Mutating a nanobody against a Flavobacteriaceae rhodanese-like protein

A phenylalanine on a target helix lies among several side chains of the starting nanobody, three of them tryptophans. The target is a rhodanese-like domain-containing protein from Flavobacteriaceae, possibly just one domain of it. Nothing here was measured: the structures and all effects on binding are computed predictions.

Target sequence: MTIASGSIWHSFLEQDANPEVLYVKSENEPEGTTRFGALSIPLHNTKSFKRTIENLDKQKHYYVYSKSGKSGAIACQNMEDAGFVETINLNGGIANF

Starting nanobody: QVQLVESGGGLVQAGGSLRLSCAASGFTSSRLRFWWYRQAPGKEREWVAAISTGSRLRWYADSVKGRFTISRDNAKNTVYLQMNSLKPEDTAVYYCNVDEYLNNGTIRTYWGQGTQVTVSA

Folding the sequences together gives this model.
């Protein structure tokens, strides 16, 4: 995975002609608005998470964020292990964006 | 022991080219993300270029876009910065930076010693 902080992560996203954006949430997060056109994915439900990533195009570029960056890092690692070619995690998460 | 060794810096006239190298050794993980940063005298360190872990994406700061190219040779565990059309404003110490991603979500950050690039008018 690639790990980038705030403004650099956003610059990376803006330079990509065909980005995909994922918001990785924990069990205790309420349903809410996502940013950047993100698809919201719960990490705590392992079966749902695995099912969701199996349906994703593994050759695309995934810009991943989470509240603190920790769930996003775990999700990026799982996606990399499943054969995803490019994952970019927001270090420090959206809380400090 | 982890080491990052930059090389390829030097003195060059404006309009010239240089190729920087960053040789990485001693890492226990293969999950390495490489960046180039630079620091001009009296200024804060600034990001220049980055290459994705899959080497499929390359990113550049606006100030170097179209002039600099980052690349990676995984067999040599080495990252390059090809710098073309150099300007006096590119004068700086150039640093290789590596983030090592660990299985527990910990990130370890390493910096090279830097290599001086001086661009004369």
């Amino acid at each position: 995975m690639t790990i980038a902080s705030g403004s650099i992560w956003h610059s990376f996203l803006e330079q990509d002609a065909n980005p995909e954006v994922l918001y990785v949430k924990s069990e205790n997060e309420p349903e809410g608005t996502t940013r950047f056109g993100a698809l919201s994915i719960p990490l705590h439900n392992t079966k749902s998470f695995k099912r969701t990533i199996e349906n994703l195009d593994k050759q695309k570029h995934y810009y991943v964020y989470s509240k603190s960056g920790k769930s996003g890092a775990i999700a990026c690692q799982n996606m990399e292990d499943a054969g995803f070619v490019e994952t970019i995690n927001l270090n420090g998460g959206i809380a400090n964006f | 022991q982890v080491q990052l060794v930059e090389s390829g810096g030097g003195l060059v006239q404006a309009g010239g080219s240089l190729r920087l190298s960053c040789a990485a050794s001693g890492f226990t993980s293969s999950r390495l993300r490489f960046w180039w940063y630079r620091q001009a005298p009296g200024k804060e360190r600034e990001w220049v270029a980055a290459i994705s872990t899959g080497s499929r994406l390359r990113w550049y700061a606006d100030s170097v876009k179209g002039r600099f190219t980052i690349s990676r040779d995984n067999a040599k565990n080495t990252v390059y910065l090809q710098m073309n059309s150099l300007k006096p404003e590119d004068t700086a110490v150039y640093y290789c930076n590596v983030d090592e991603y660990l299985n527990n979500g910990t990130i370890r950050t390493y910096w090279g010693q830097g290599t001086q690039v001086t661009v004369s008018a």

Residues are numbered sequentially along each chain, without an antibody numbering scheme. The phenylalanine is target F12, contacted by binder W35, W47, A50 and W59. The binder's CDR2 also reaches the target's H61, V85, E86 and I88, while CDR1 and CDR3 meet the target's N-terminal residues, M1 to I3. Each trial mutates the running best, initially the starting nanobody, and is compared with it.

The first trial is G105F, and predicted affinity rises. The CDR3 glycine has no lasting contact with the target, whereas phenylalanine lies against A73, I74 and Q77 on a target helix. Binder N104 also gains a hydrogen bond to Q77. The ring probably helps by covering a partly nonpolar surface that glycine cannot reach. G105F enters the running best.

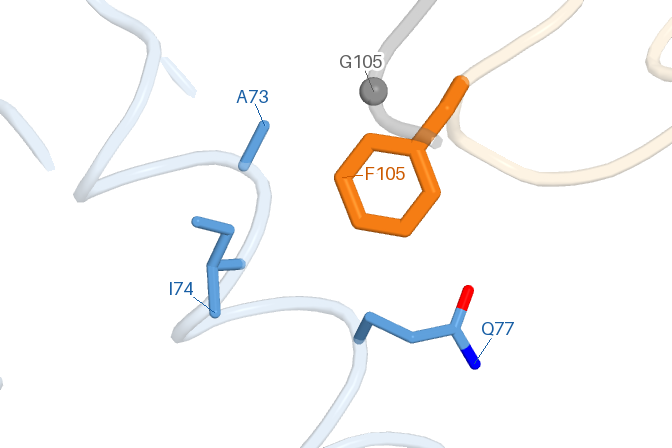
G105F beside target A73, I74 and Q77, with the old side chain gray, the new one orange and target residues blue. Throughout, dashed lines are the polar contacts of just the one model drawn; the text counts only contacts that most of the models share.

With W35S+N104K, predicted affinity falls sharply. In the running best, W35 of CDR1 touches target T2 and F12, and N104 of CDR3 hydrogen-bonds to target Q77 and E80. The variant cannot be placed reliably on the target. Serine removes much nonpolar surface and lysine replaces a neutral amide with a charge, but their effects cannot be separated. Neither is kept.

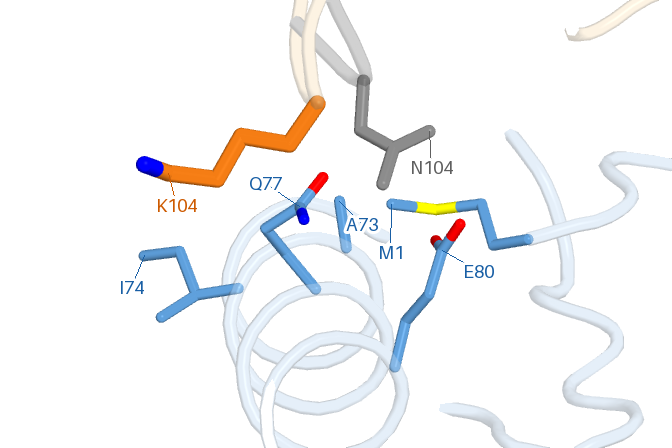
N104K with target M1, A73, I74, Q77 and E80.

S52Y also brings a large fall in predicted affinity. The small CDR2 serine hydrogen-bonds to target E86, and with tyrosine there is no trustworthy model of the complex. Both residues have a hydroxyl, but tyrosine holds it at the far end of a ring that may not fit here. Serine stays.

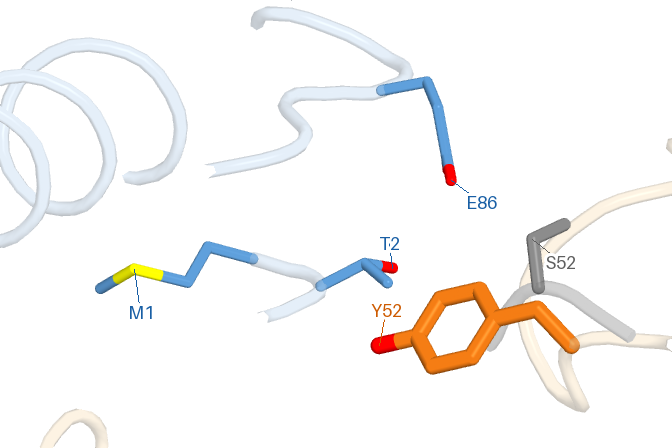
S52Y with target M1, T2 and E86.

Predicted affinity falls with Y101K. The CDR3 tyrosine rests against target I3, while the lysine variant's binding position is uncertain. A flexible, charged chain is plausibly a poor substitute for a flat ring beside an isoleucine, and the mutation is dropped.

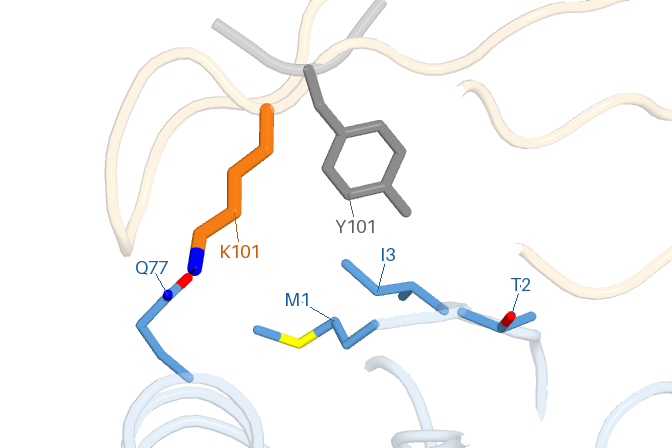
Y101K with target M1, T2, I3 and Q77.

R58N leaves predicted affinity about the same. Arginine and asparagine both only graze target Q15, suggesting that this CDR2 side chain contributes little. Elsewhere, binder Y101 gains a hydrogen bond to the backbone of target I3, while binder S52, R56 and L57 lose contacts with target E86. The running best keeps arginine.

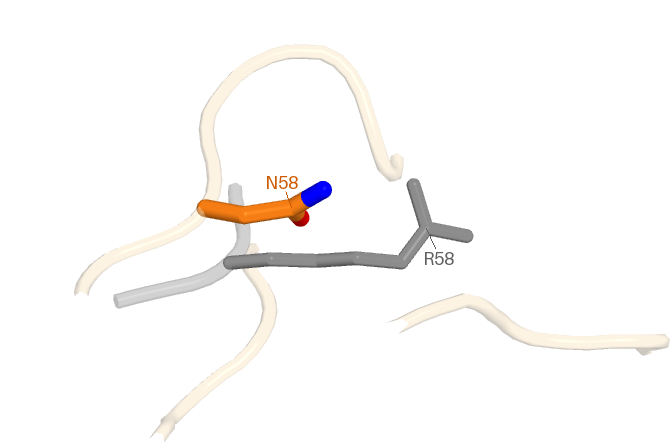
R58N, with no target residue near enough to be drawn.

For A50G, predicted affinity falls steeply. The methyl group of this CDR2 alanine touches target F12, and without it no dependable binding arrangement emerges. Glycine may leave a gap beside the ring, or it may loosen the binder's backbone. Alanine is retained.

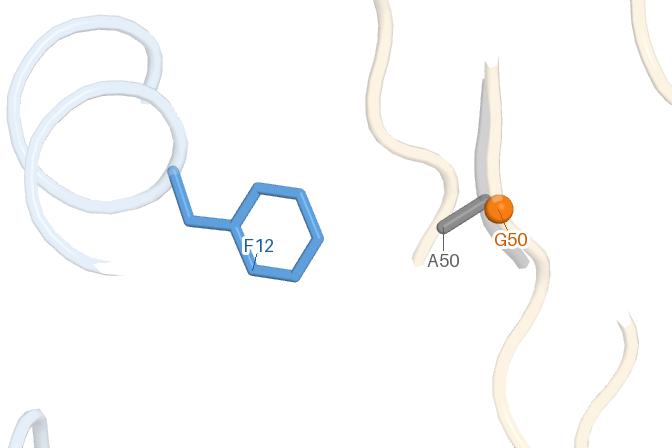
A50G and target F12, with the variant laid onto the earlier design's pose.

The next trial, R33Q, produces a large rise in predicted affinity. The CDR1 arginine hydrogen-bonds to the backbone of target M1, whereas glutamine sits against T2. Binder W35 gains contact with target I8, and binder T53 and S55 form backbone hydrogen bonds to target T2 and E86, respectively. A shorter, uncharged side chain may let the neighboring CDR2 settle closer. R33Q is carried forward.

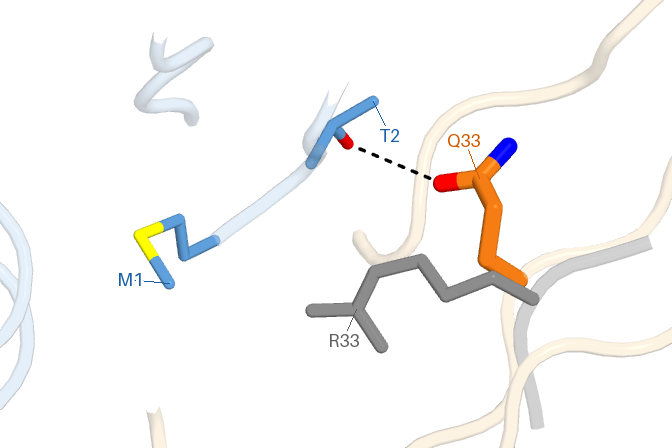
R33Q with target M1 and T2.

G54A makes no appreciable difference to predicted affinity. With or without the methyl group, this CDR2 position only brushes target V85 and E86. Binder S55 loses its backbone hydrogen bond to E86, apparently at little cost, and glycine remains.

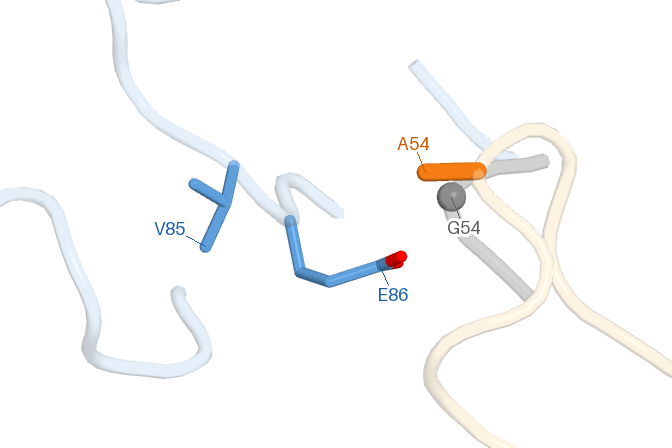
G54A with target V85 and E86.

With S52L, predicted affinity falls. Leucine touches target T2, F12 and E86, but cannot make serine's hydrogen bond to E86. Binder T53 and R56 lose their backbone hydrogen bonds to the target, although binder R31, S55 and W59 gain contacts. As with tyrosine, extra bulk seems to be the difficulty, here disturbing how CDR2 sits. Leucine is not kept.

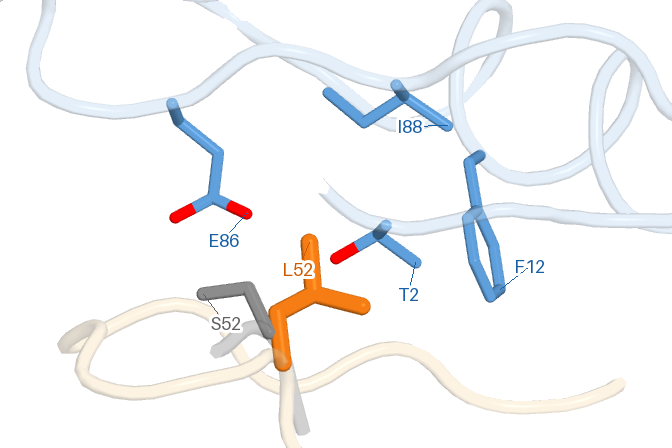
S52L with target T2, F12, E86 and I88.

L57H lowers predicted affinity greatly. The CDR2 leucine lies against target H61 and E86, while histidine keeps only the H61 contact and adds a hydrogen bond to it. Binder T53, S55 and R56 all lose backbone hydrogen bonds to target T2 or E86. The rigid, polar ring probably displaces the loop, costing more than its new bond returns. Leucine stays.

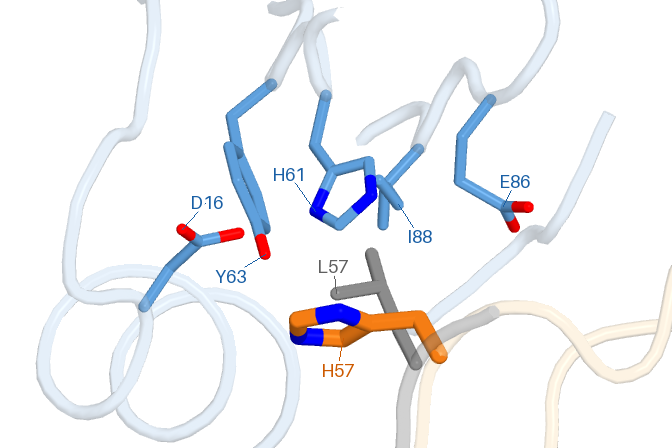
L57H with target D16, H61, Y63, E86 and I88.

A large fall in predicted affinity follows W59M. This CDR2 tryptophan spans target T2, F12, Q15 and I88, and hydrogen-bonds to Y63 and the backbone of F12. The methionine variant has no convincing placement. Methionine is hydrophobic too, but lacks the broad ring and its NH donor, which likely explains the loss. W59 is retained.

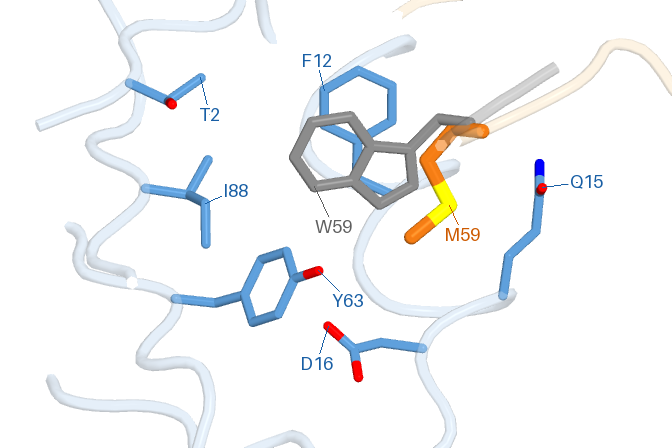
W59M with target T2, F12, Q15, D16, Y63 and I88.

The same substitution in CDR1, W35M, raises predicted affinity. Tryptophan touches target I8 and F12, and methionine touches only F12, so the contacts alone do not explain the gain. A slimmer, flexible nonpolar chain may simply fit more comfortably. W35M joins G105F and R33Q in the running best.

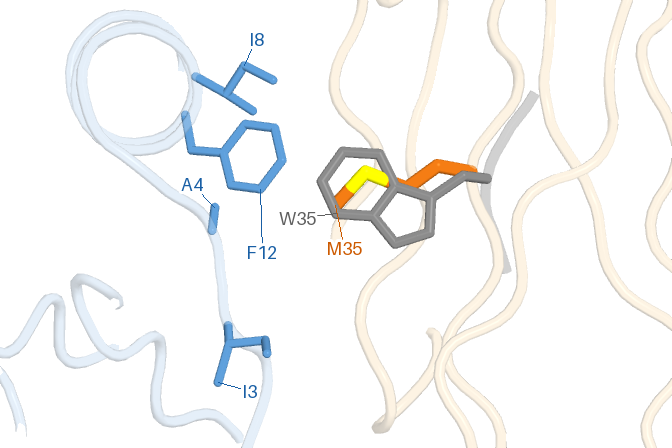
W35M with target I3, A4, I8 and F12.

Predicted affinity falls heavily with Y101D. The tyrosine now lies along target M1 and I3 and hydrogen-bonds to their backbone. Aspartate holds no contact with the target, and a new one between binder Q33 and target I3 does not compensate. Together with Y101K, this suggests that neither charge can replace the ring beside these nonpolar residues. Tyrosine remains.

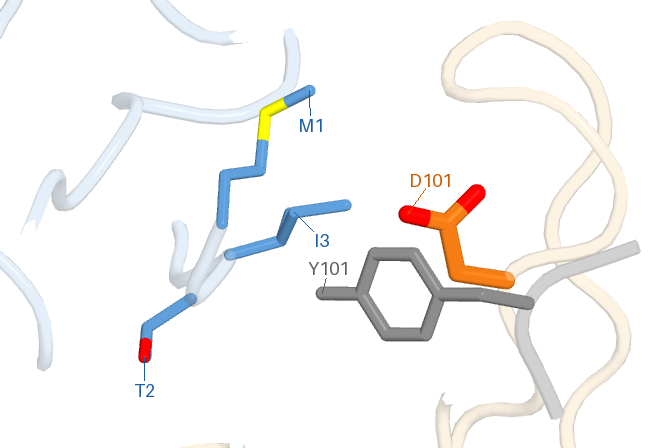
Y101D with target M1, T2 and I3.

S52W sends predicted affinity far down. Serine's hydrogen bond partner is still target E86, and the tryptophan variant cannot be positioned with any certainty. The pattern points to limited room: leucine is unfavorable, and both aromatic replacements are much more so. The running best is unchanged.

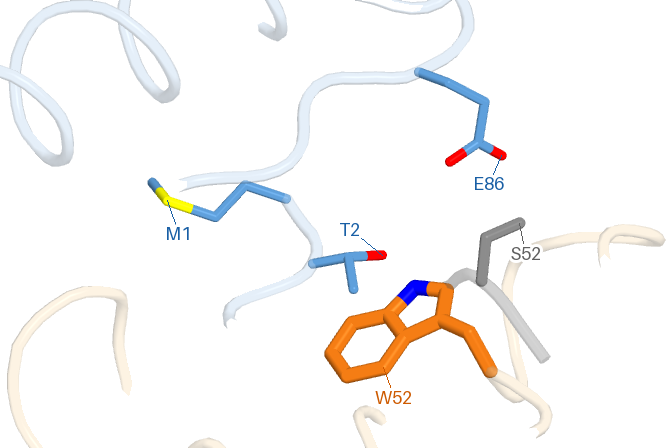
S52W with target M1, T2 and E86.

With N104Q, predicted affinity holds roughly steady. Asparagine touches target M1 and hydrogen-bonds to Q77. The longer glutamine rests against A73 and Q77 without that bond, while binder R31 forms one to Q77. Either amide seems acceptable in this part of CDR3, and asparagine is kept.

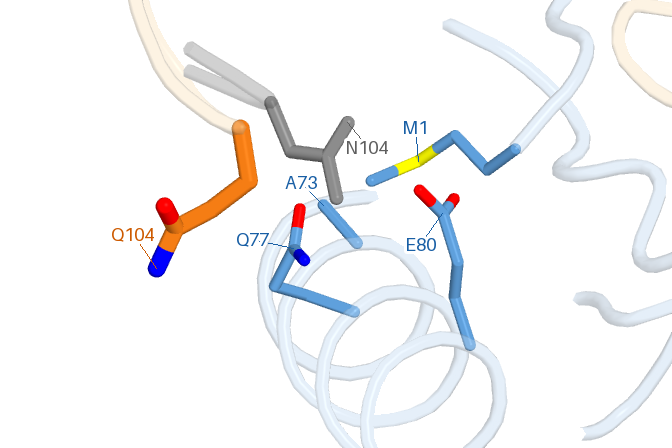
N104Q with target M1, A73, Q77 and E80.

The pair R31K+L102G gives a rise in predicted affinity. R31 in CDR1 forms a salt bridge with target E80 that lysine does not keep, and CDR3 position 102 stays off the target as either residue. Binder Q33, L57 and Y101 gain contacts with target I3, I88 and A73, respectively, while binder T53 and Y101 lose hydrogen bonds to the target's N-terminal backbone. The benefit may come from the loops resettling, but cannot be assigned to either mutation. Both are carried forward.

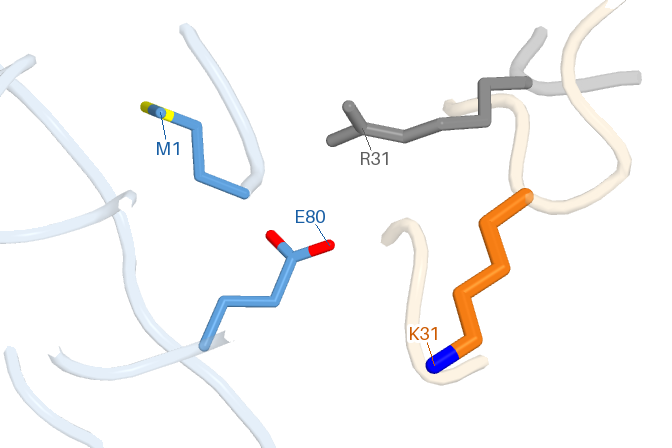
R31K with target M1 and E80.

Q33M has essentially no effect on predicted affinity. Both side chains lie against target T2 and I3, though only glutamine hydrogen-bonds to the I3 backbone. Binder M35 and T53 gain contacts, and binder L57 loses target I88. The tie suggests that the earlier gain here came from shedding arginine's length or charge more than from adding an amide. Glutamine stays.

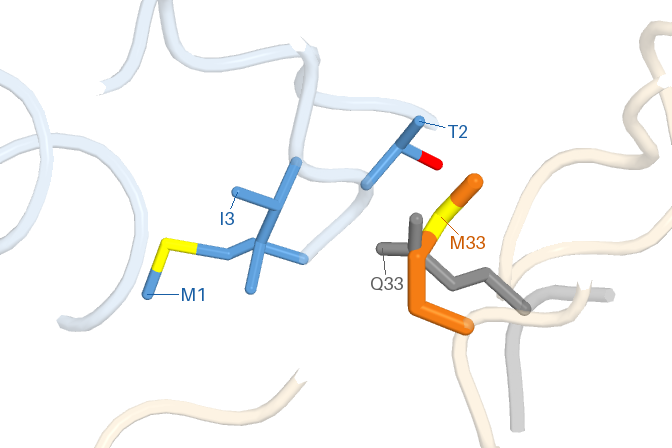
Q33M with target M1, T2 and I3.

Predicted affinity is likewise little changed by M35L. Leucine gives up methionine's contact with target F12, while binder Y37 picks up target I8. Direct contact from position 35 therefore looks dispensable, consistent with the idea that W35M relieved crowding. Methionine is retained.

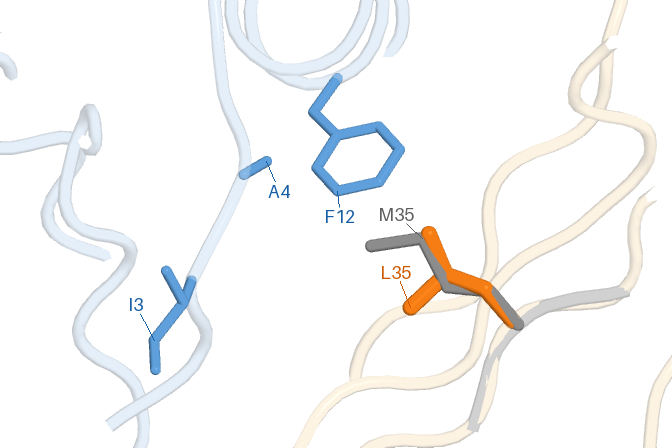
M35L with target I3, A4 and F12.

I107L leaves predicted affinity about level. The CDR3 isoleucine only skims target I3 and N91, whereas leucine makes fuller contact with I3, and binder Y101 gains contact with N91. These similar nonpolar side chains appear interchangeable here, and isoleucine stays.

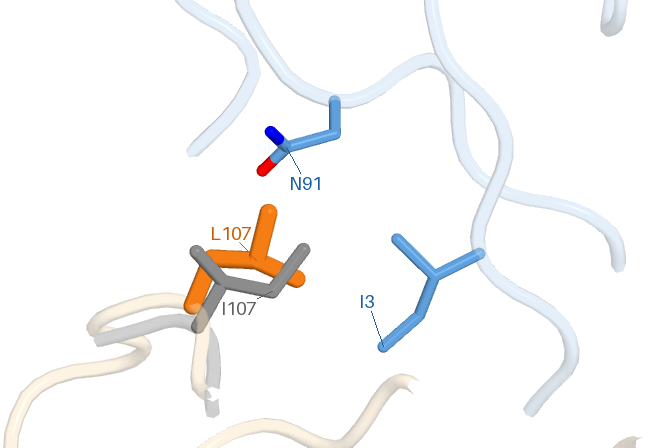
I107L with target I3 and N91.

The overall best design is R31K+Q33-containing CDR1 paired with an altered CDR3: in full, R31K+R33Q+W35M+L102G+G105F. Its predicted affinity is far above that of the starting nanobody, and its interface is modelled with confidence.

Final nanobody: QVQLVESGGGLVQAGGSLRLSCAASGFTSSKLQFMWYRQAPGKEREWVAAISTGSRLRWYADSVKGRFTISRDNAKNTVYLQMNSLKPEDTAVYYCNVDEYGNNFTIRTYWGQGTQVTVSA

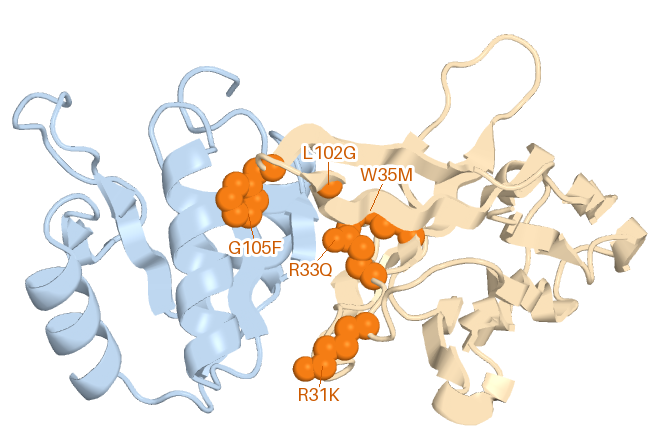
The final complex, with the target pale blue, the binder pale orange and side chains that differ from the start as orange spheres.

Around target F12, the predictions favor nonpolar side chains of the right size. Binder W47 and A50 meet the ring, and W59 extends from it to target Y63 and I88, adding hydrogen bonds. Shrinking A50 or W59 is heavily penalized, whereas position 35 does better with a medium-sized chain, methionine or leucine, than with tryptophan.

Near target E86, they favor a CDR2 that lies close enough to make backbone hydrogen bonds, with a small serine at binder position 52 and leucine at 57. Along the target's N-terminus, they prefer an uncharged glutamine or methionine at binder position 33 and tyrosine at 101, which in the final design also hydrogen-bonds to target N89 and N91. The target's helical patch of A73, I74 and Q77 is best served, of the residues tried, by phenylalanine at binder position 105.

Binder positions 54, 58, 104 and 107 tolerate the modest changes tried singly. The choices to avoid, as modelled, are bulk at 52, histidine at 57, arginine at 33 and a charge of either sign at 101.